# Fitting a nanobody to a strand and helix of ThiS

This site on ThiS, a thiamine biosynthesis protein from Corynebacterium bovis, poses a problem of mixed chemistry. An exposed strand offers backbone hydrogen bonds, nonpolar side chains lie between that strand and a helix, and glutamates are scattered around them. A binder has to cover the greasy parts without stranding polar groups away from water.

Target sequence: MERMMICTDVNGEEHCVEPATTVAELVGGIVDSTRGIAVAVDGRVLPRDRWSETLGDLRPESVDILTVVQGG

Starting nanobody: QVQLQESGGGLVQPGGSLRLSCAASGRDFSTNYMGWFRQAPGKGREFVASINWRTGATDYTDSVKGRFTISRDNAKNTMYLQMNNLKPEDTATYYCARGTALGDDGGLLLFSHWGQGTQVTVSS

Folding the sequences together gives this model.
Amino acid sequence: MERMMICTDVNGEEHCVEPATTVAELVGGIVDSTRGIAVAVDGRVLPRDRWSETLGDLRPESVDILTVVQGG
Amino acid sequence: QVQLQESGGGLVQPGGSLRLSCAASGRDFSTNYMGWFRQAPGKGREFVASINWRTGATDYTDSVKGRFTISRDNAKNTMYLQMNNLKPEDTATYYCARGTALGDDGGLLLFSHWGQGTQVTVSS
């Protein structure tokens, strides 16, 4: 079965990508900059060092892109 | 806000043809990709074809090459899928979608705006 897509909700909206797409690539396609954001996959924060994992491997039901607010 | 509306689905015999249309309304972006996807009951959503709205460059899944042609009319903000020599395995709900490129190598695309779908049934 060729070119099956991985579809997941990102901030409540459906997005579909090829299975080899990494979390970094998905997020980069949605935000202008990854600075100051965090990503949760199925409700659990995915550390930045794991953003190289693919949506084909993770098969998430949801991805949440969150703005991290830092006090001074 | 982009809205997408498919039309042109129907019932057709094997070997027949259909032309699907996808009218886009809302924001007028010509730099994005558009594409056709299909989904049979109990199966995942499969990429069928894409077109770069700015350049006209196209891509197709192997099983439809030589039979399906994606095209665009920028003046009408409408995408088409001409489907010839239809086969029972082409039976599915066909969705149009709008997306963007994620990188250079491999041609990865992200699709995030979807139409409601139009049914194509190929049966004798």

Numbering is sequential along each chain, with no antibody scheme applied. All structures and binding changes here were computed from modelled interfaces, and none was measured.

In the starting model, the binder's CDR3 lay along the target's H15 to E18 stretch and reached the helix carrying E25 to I30. Binder framework residues F37, R45 and F47 met the target's N-terminal segment. At each step, a script made substitutions in the working design, meaning the best one so far.

## CDR3 along the helix and strand

Step 1 was L102N, and the computed call was that binding went sharply down. Binder L102 had packed against E25 on the target helix, whereas the variant could not be placed on the target with confidence. Glutamate has a nonpolar stem beneath its charge, and leucine probably covered it better than a polar amide could. The starting sequence remained the working design.

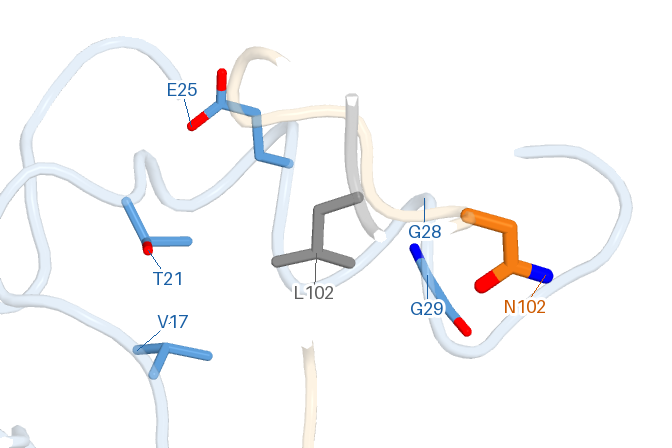
L102N overlaid on the earlier pose near target T21, E25 and G29, with the old side chain gray, the new one orange and target residues blue. Only one of the repeated predictions is pictured each time, with dashes for its possible hydrogen bonds; the discussion ignores those that don't recur across predictions.

Following T100Q in step 2, the binder was predicted to bind far more weakly, so threonine stayed. Binder T100 had only grazed target G29, and with glutamine there was no reliable pose. So light a contact does not explain the loss, though a longer, unbranched side chain may have crowded the helix or changed the loop's shape.

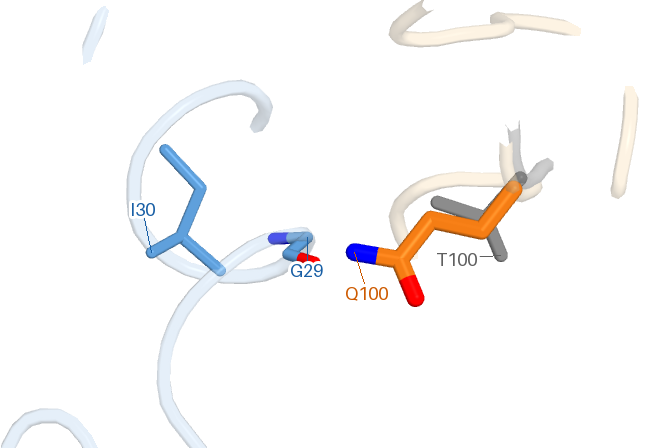
T100Q overlaid on the earlier pose, beside target G29 and I30.

Step 3 combined L102P and S112G, and predicted recognition of the target was much poorer than in the working design. Binder L102 had rested on target E25 and binder S112 on target H15, but the variant had no dependable placement. Proline restricts the backbone, while glycine loosens it and removes a side chain. Either could have unsettled CDR3, and both were dropped.

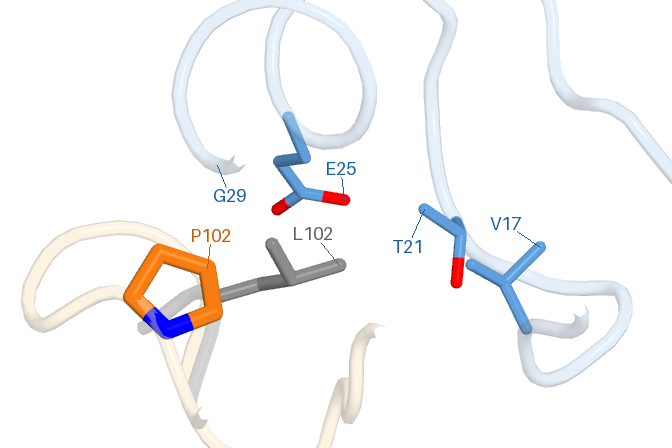
L102P overlaid on the earlier pose, with target V17, T21, E25 and G29.

The F111L variant of step 4 roughly kept its predicted affinity. Binder residue 111 made a backbone-to-backbone hydrogen bond with target C16 both before and after. That bond needs no aromatic ring, which plausibly explains why another nonpolar side chain served. With nothing gained, the working design kept phenylalanine.

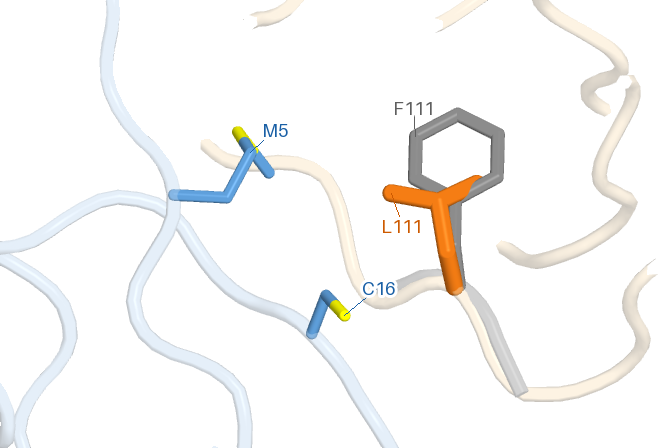
F111L beside target M5 and C16.

Step 5, L109I with F111L, amounted to a downgrade in modelled binding and was discarded. Binder L109 had brushed target C16, V17 and E18, next to the bond from F111 to C16, and the variant's pose was uncertain. Since F111L alone was neutral, suspicion fell on L109I or the combination. Isoleucine branches right beside the backbone, which may be awkward where the chains run so close.

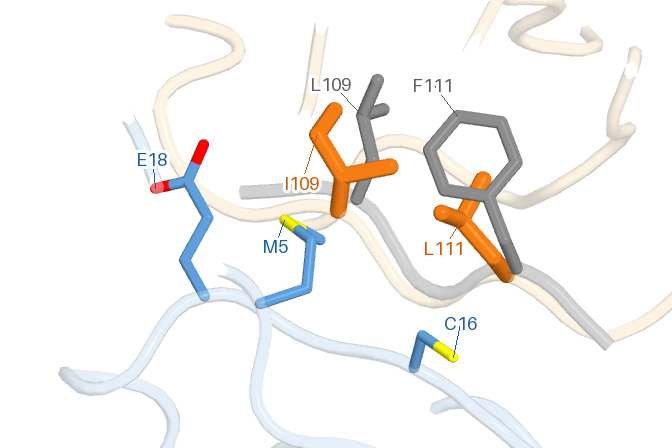
F111L and L109I with target M5, C16 and E18.

## The charged edges around target R3 and E18

For D59W in step 6, the model's call was that binding fell steeply. Binder D59, in CDR2, had formed a salt bridge with target R3, and the tryptophan variant found no convincing pose. The substitution removed a charge and added a large ring at once, so either the chemistry or the bulk could have been responsible. Aspartate was retained.

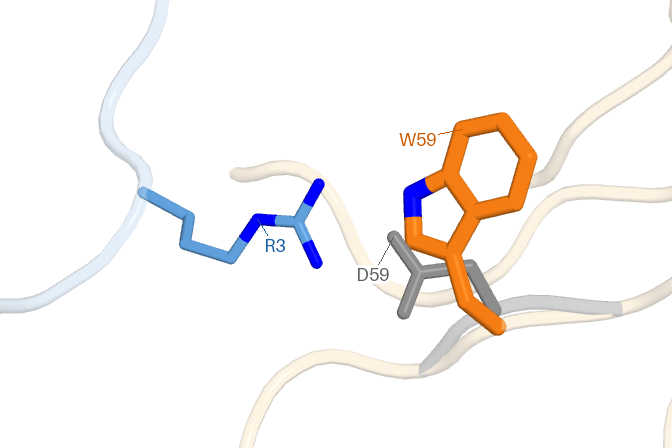
D59W overlaid on the earlier pose, next to target R3.

After D59Q and L108D in step 7, the binder was expected to hold the target much more weakly. The salt bridge from binder D59 to target R3 and the packing of binder L108 on target E18 gave way to an unresolved pose. Glutamine lacks the charge for that bridge, and aspartate at 108 would face another acid. Blame could not be divided, and neither was kept.

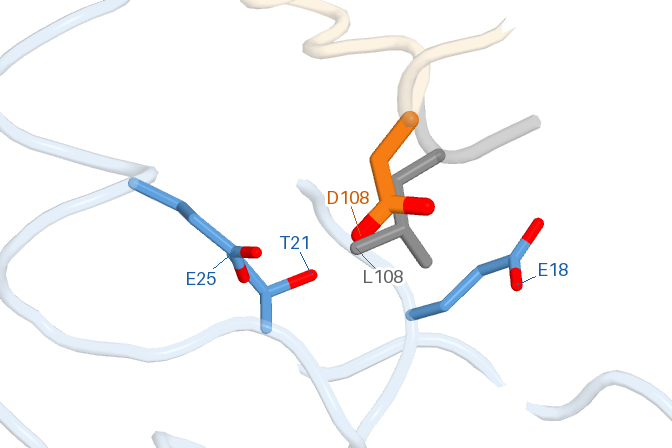
L108D overlaid on the earlier pose, near target E18, T21 and E25.

In step 8's L108T variant, computed recognition was far poorer than in the working design. Binder L108 had lain against target E18, and with threonine no trustworthy complex emerged. This time no negative charge was added, so repulsion could not be the general explanation. More likely, leucine's reach and nonpolar shape suited the spot, and it stayed.

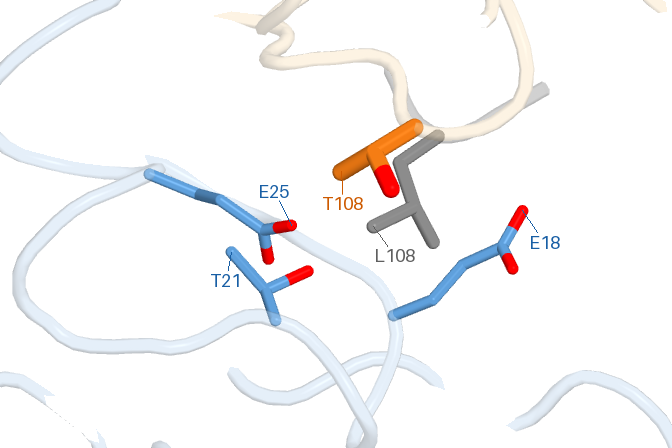
L108T overlaid on the earlier pose, with target E18, T21 and E25.

## CDR1 and the flanks of CDR3

The N32P variant of step 9 gained predicted affinity and became the working design. Neither asparagine nor proline at this binder CDR1 position made a lasting contact with the target, so contacts do not explain the gain. Proline may have stiffened CDR1 and indirectly supported the binding surface.

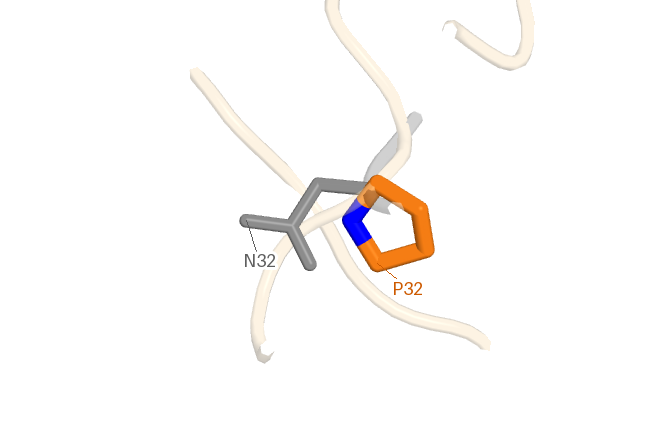
N32P, with no target residue close enough to be drawn.

Step 10 paired L109M with S112F, an upgrade to modelled binding, and both were carried forward. Binder M109 touched target C16, V17 and E18 as lightly as leucine had. Binder F112 packed on target H15 as serine had, and binder H113 gained a hydrogen bond to target E13 involving the backbone.

A phenyl ring offers a histidine more surface than serine does, and flexible methionine, like leucine, has no branch beside the backbone. Both are reasonable contributions, but neither substitution was tested alone.

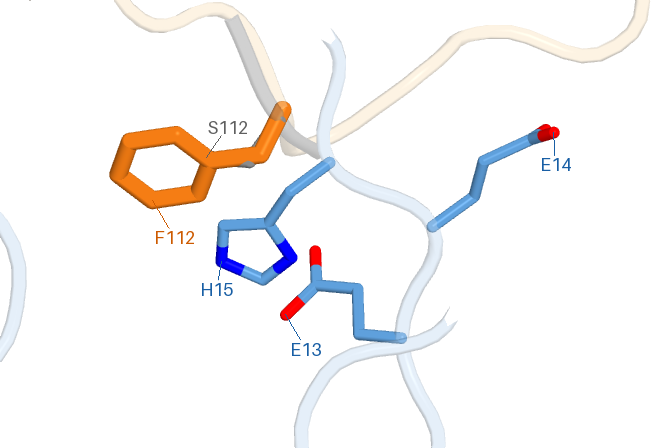
S112F beside target E13, E14 and H15.

The call on L108Y, step 11, was a large drop in predicted binding. Binder L108 had still been packing on target E18, while the tyrosine variant could not be docked with any certainty. A bigger side chain thus fared as poorly as the smaller threonine. That suggested a need for leucine's particular size and shape, and leucine remained.

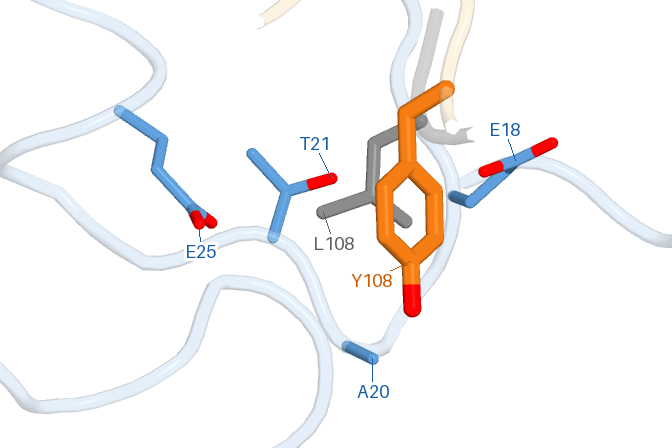
L108Y overlaid on the earlier pose, near target E18, A20, T21 and E25.

Following L102N in step 12, now on the updated working design, the binder was again predicted to bind far more weakly. Binder L102 had been leaning on target E25, and asparagine once more left the pose undefined. The gains elsewhere had not made this substitution tolerable. Leucine was kept, perhaps mattering for loop shape as well as for covering the helix.

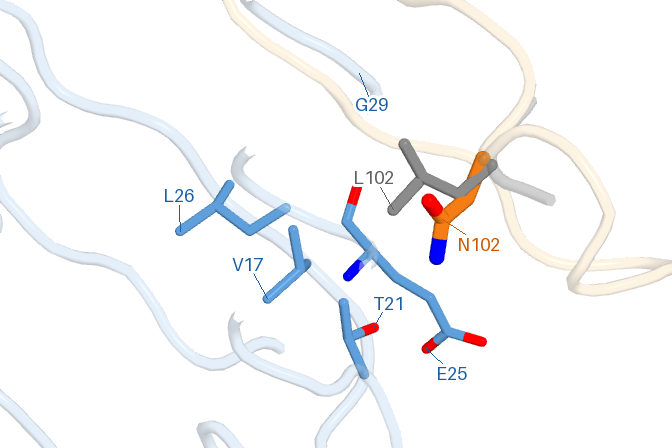
L102N overlaid on the earlier pose, with target V17, T21, E25, L26 and G29.

## CDR3 between target H15 and the helix

In the L110H variant of step 13, predicted recognition improved over the working design, which it replaced. Just beforehand, binder L110 packed on target H15 and V17. Histidine kept those contacts, hydrogen-bonded to H15 and also packed on L26 and I30 of the target helix. Its ring has nonpolar faces and polar edges, which seemed to suit a spot where a histidine borders aliphatic side chains.

The framework contacts shifted too. Binder F37 gained packing on target C7 and C16. Binder R45 now packed on target E14, but lost its salt bridge to that residue and its backbone bond to target M5. A like-charge approach between binder E46 and target E2 also disappeared, so the gain may have reflected a broader reseating.

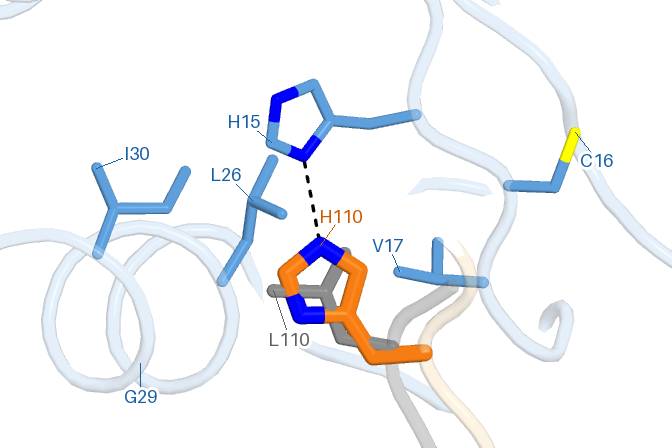
L110H among target H15, C16, V17, L26, G29 and I30.

The G107S variant in step 14 held about the same predicted affinity and was not adopted. Glycine and serine at this binder position each only skimmed target E18. There was apparently room for a small side chain, but little for it to do.

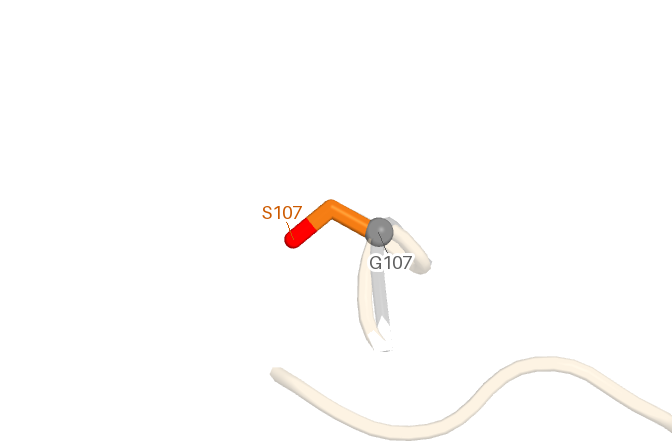
G107S, with no target residue near enough to be drawn.

Step 15 joined F29S to G107S and was a neutral change for computed binding, leaving the working design as it was. Binder residue 29, in CDR1, had no persistent target contact in either form, and residue 107 still just brushed target E18. Binder F37 lost its packing on target C7, and binder E46 replaced D62 as the acid near target E2. With G107S already neutral alone, F29S appeared to matter little to the interface, although its effect on folding stability remained open.

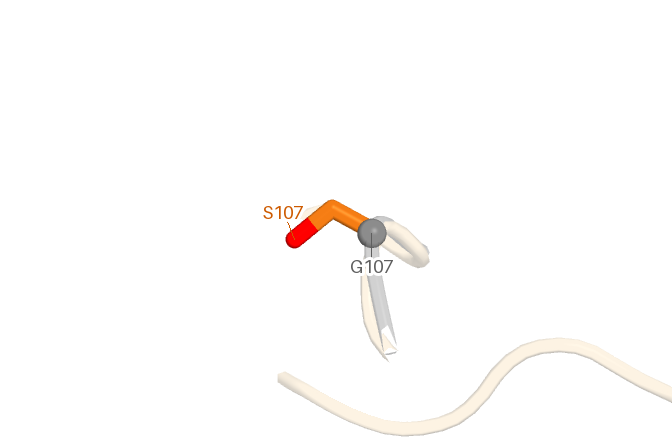
G107S in the paired variant, with no target residue within drawing range.

For H110L with F112R in step 16, the prediction was that binding went far down, and both were rejected. Binder H110 had bonded to target H15 and packed on H15, V17, L26 and I30, while binder F112 also lay on H15. The variant had no credible pose. Leucine at 110 had supported a complex after step 10, and this variant differed from that design only by F112R. Arginine was therefore the likelier cause of the lost pose, perhaps because its charged tip fitted poorly against H15.

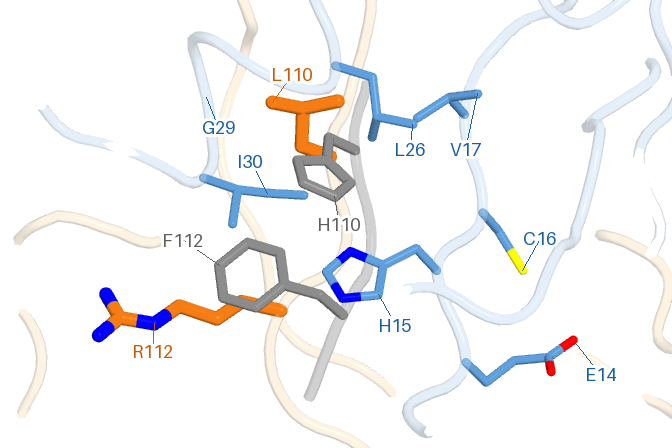
H110L and F112R overlaid on the earlier pose, with target H15, V17, L26 and I30 among the residues drawn.

## CDR2 and the middle of the CDR3 contact

Following D59W in step 17, the binder was computed to bind much more weakly, and aspartate stayed. In this working design, binder D59 only grazed target R3, and tryptophan made no consistent target contact. With no salt bridge left to lose, the contacts did not account for the drop. Tryptophan's bulk or an effect on the binder's own structure would fit both this result and step 6.

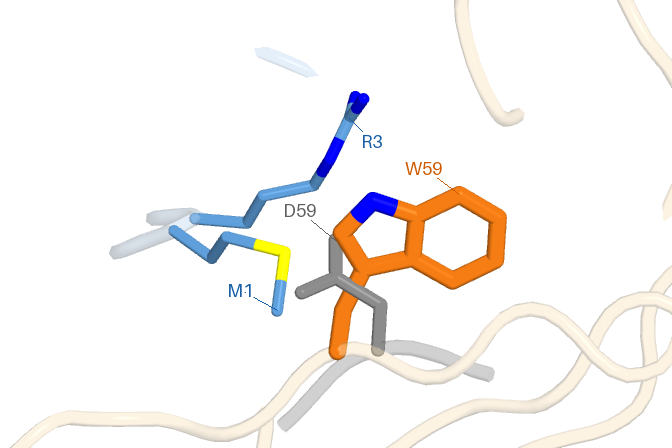
D59W with target M1 and R3.

In step 18's variant, D59Y with H110P, predicted recognition was far poorer than in the working design. Binder D59 had been in faint contact with target R3, and binder H110 had linked target H15 and V17 to the helix. No pose could be assigned confidently afterwards. Tyrosine put another large ring at 59, while proline removed the imidazole and constrained the backbone next to the bond from binder F111 to target C16. Either might have sufficed, and neither was kept.

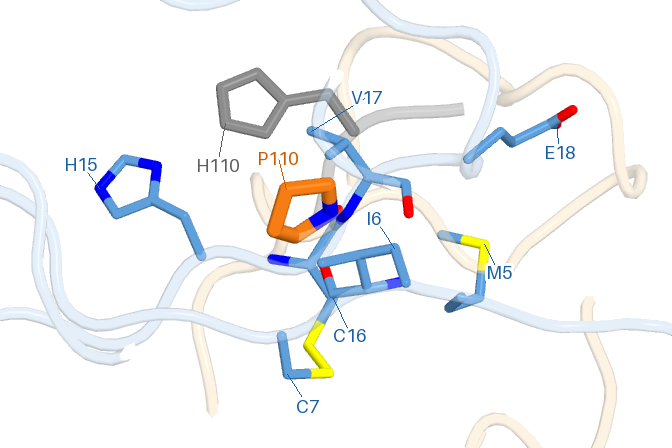
H110P overlaid on the earlier pose, near target H15, C16, V17 and E18.

## What the target wants from a binder

The best design overall came from step 13 and carried N32P, L109M, L110H and S112F. Its predicted binding was far better than the start's, with a confidently modelled interface.

Final sequence: QVQLQESGGGLVQPGGSLRLSCAASGRDFSTPYMGWFRQAPGKGREFVASINWRTGATDYTDSVKGRFTISRDNAKNTMYLQMNNLKPEDTATYYCARGTALGDDGGLMHFFHWGQGTQVTVSS

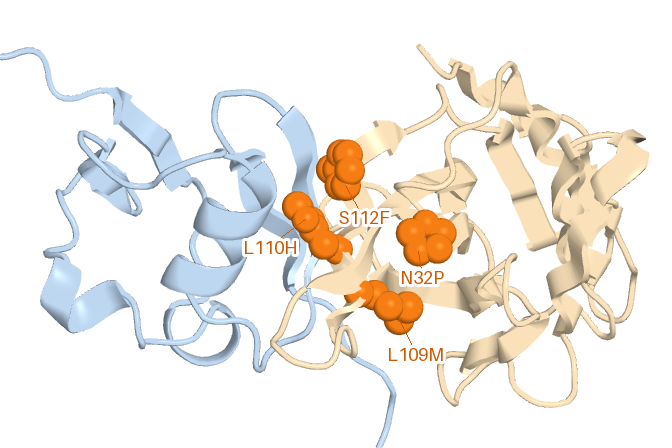
The final complex, with the target pale blue, the binder pale orange and side chains that differ from the start shown as orange spheres.

The predictions favored a CDR3 that followed the target strand, with binder positions 108 to 112 carrying much of the interface. Leucine suited 108, against target E18 and T21. Methionine at 109 packed on target M5 and made a backbone hydrogen bond to E18. Histidine at 110 bonded to target H15 while covering V17, L26 and I30. Position 111 supplied the backbone bond to target C16 and accepted phenylalanine or leucine. Phenylalanine at 112, introduced together with M109, lay on target H15.

The binder's framework completed the surface, with F37 and F47 on target M5, R45 on C7 and E14, and W114 on E14 and C16. Those positions were never varied, nor was binder D62, which remained close to the like-charged target E2.

Beyond that patch, the predictions favored proline at binder position 32 and keeping D59, T100 and L102, although the final contacts did not explain these preferences. They argued against tryptophan at 59, glutamine at 100, asparagine at 102 and threonine or tyrosine at 108, and less directly against isoleucine at 109 and arginine at 112. Overall, they favored well-fitted nonpolar side chains even beside the target's glutamates, with a polar ring where it could both pack and hydrogen-bond.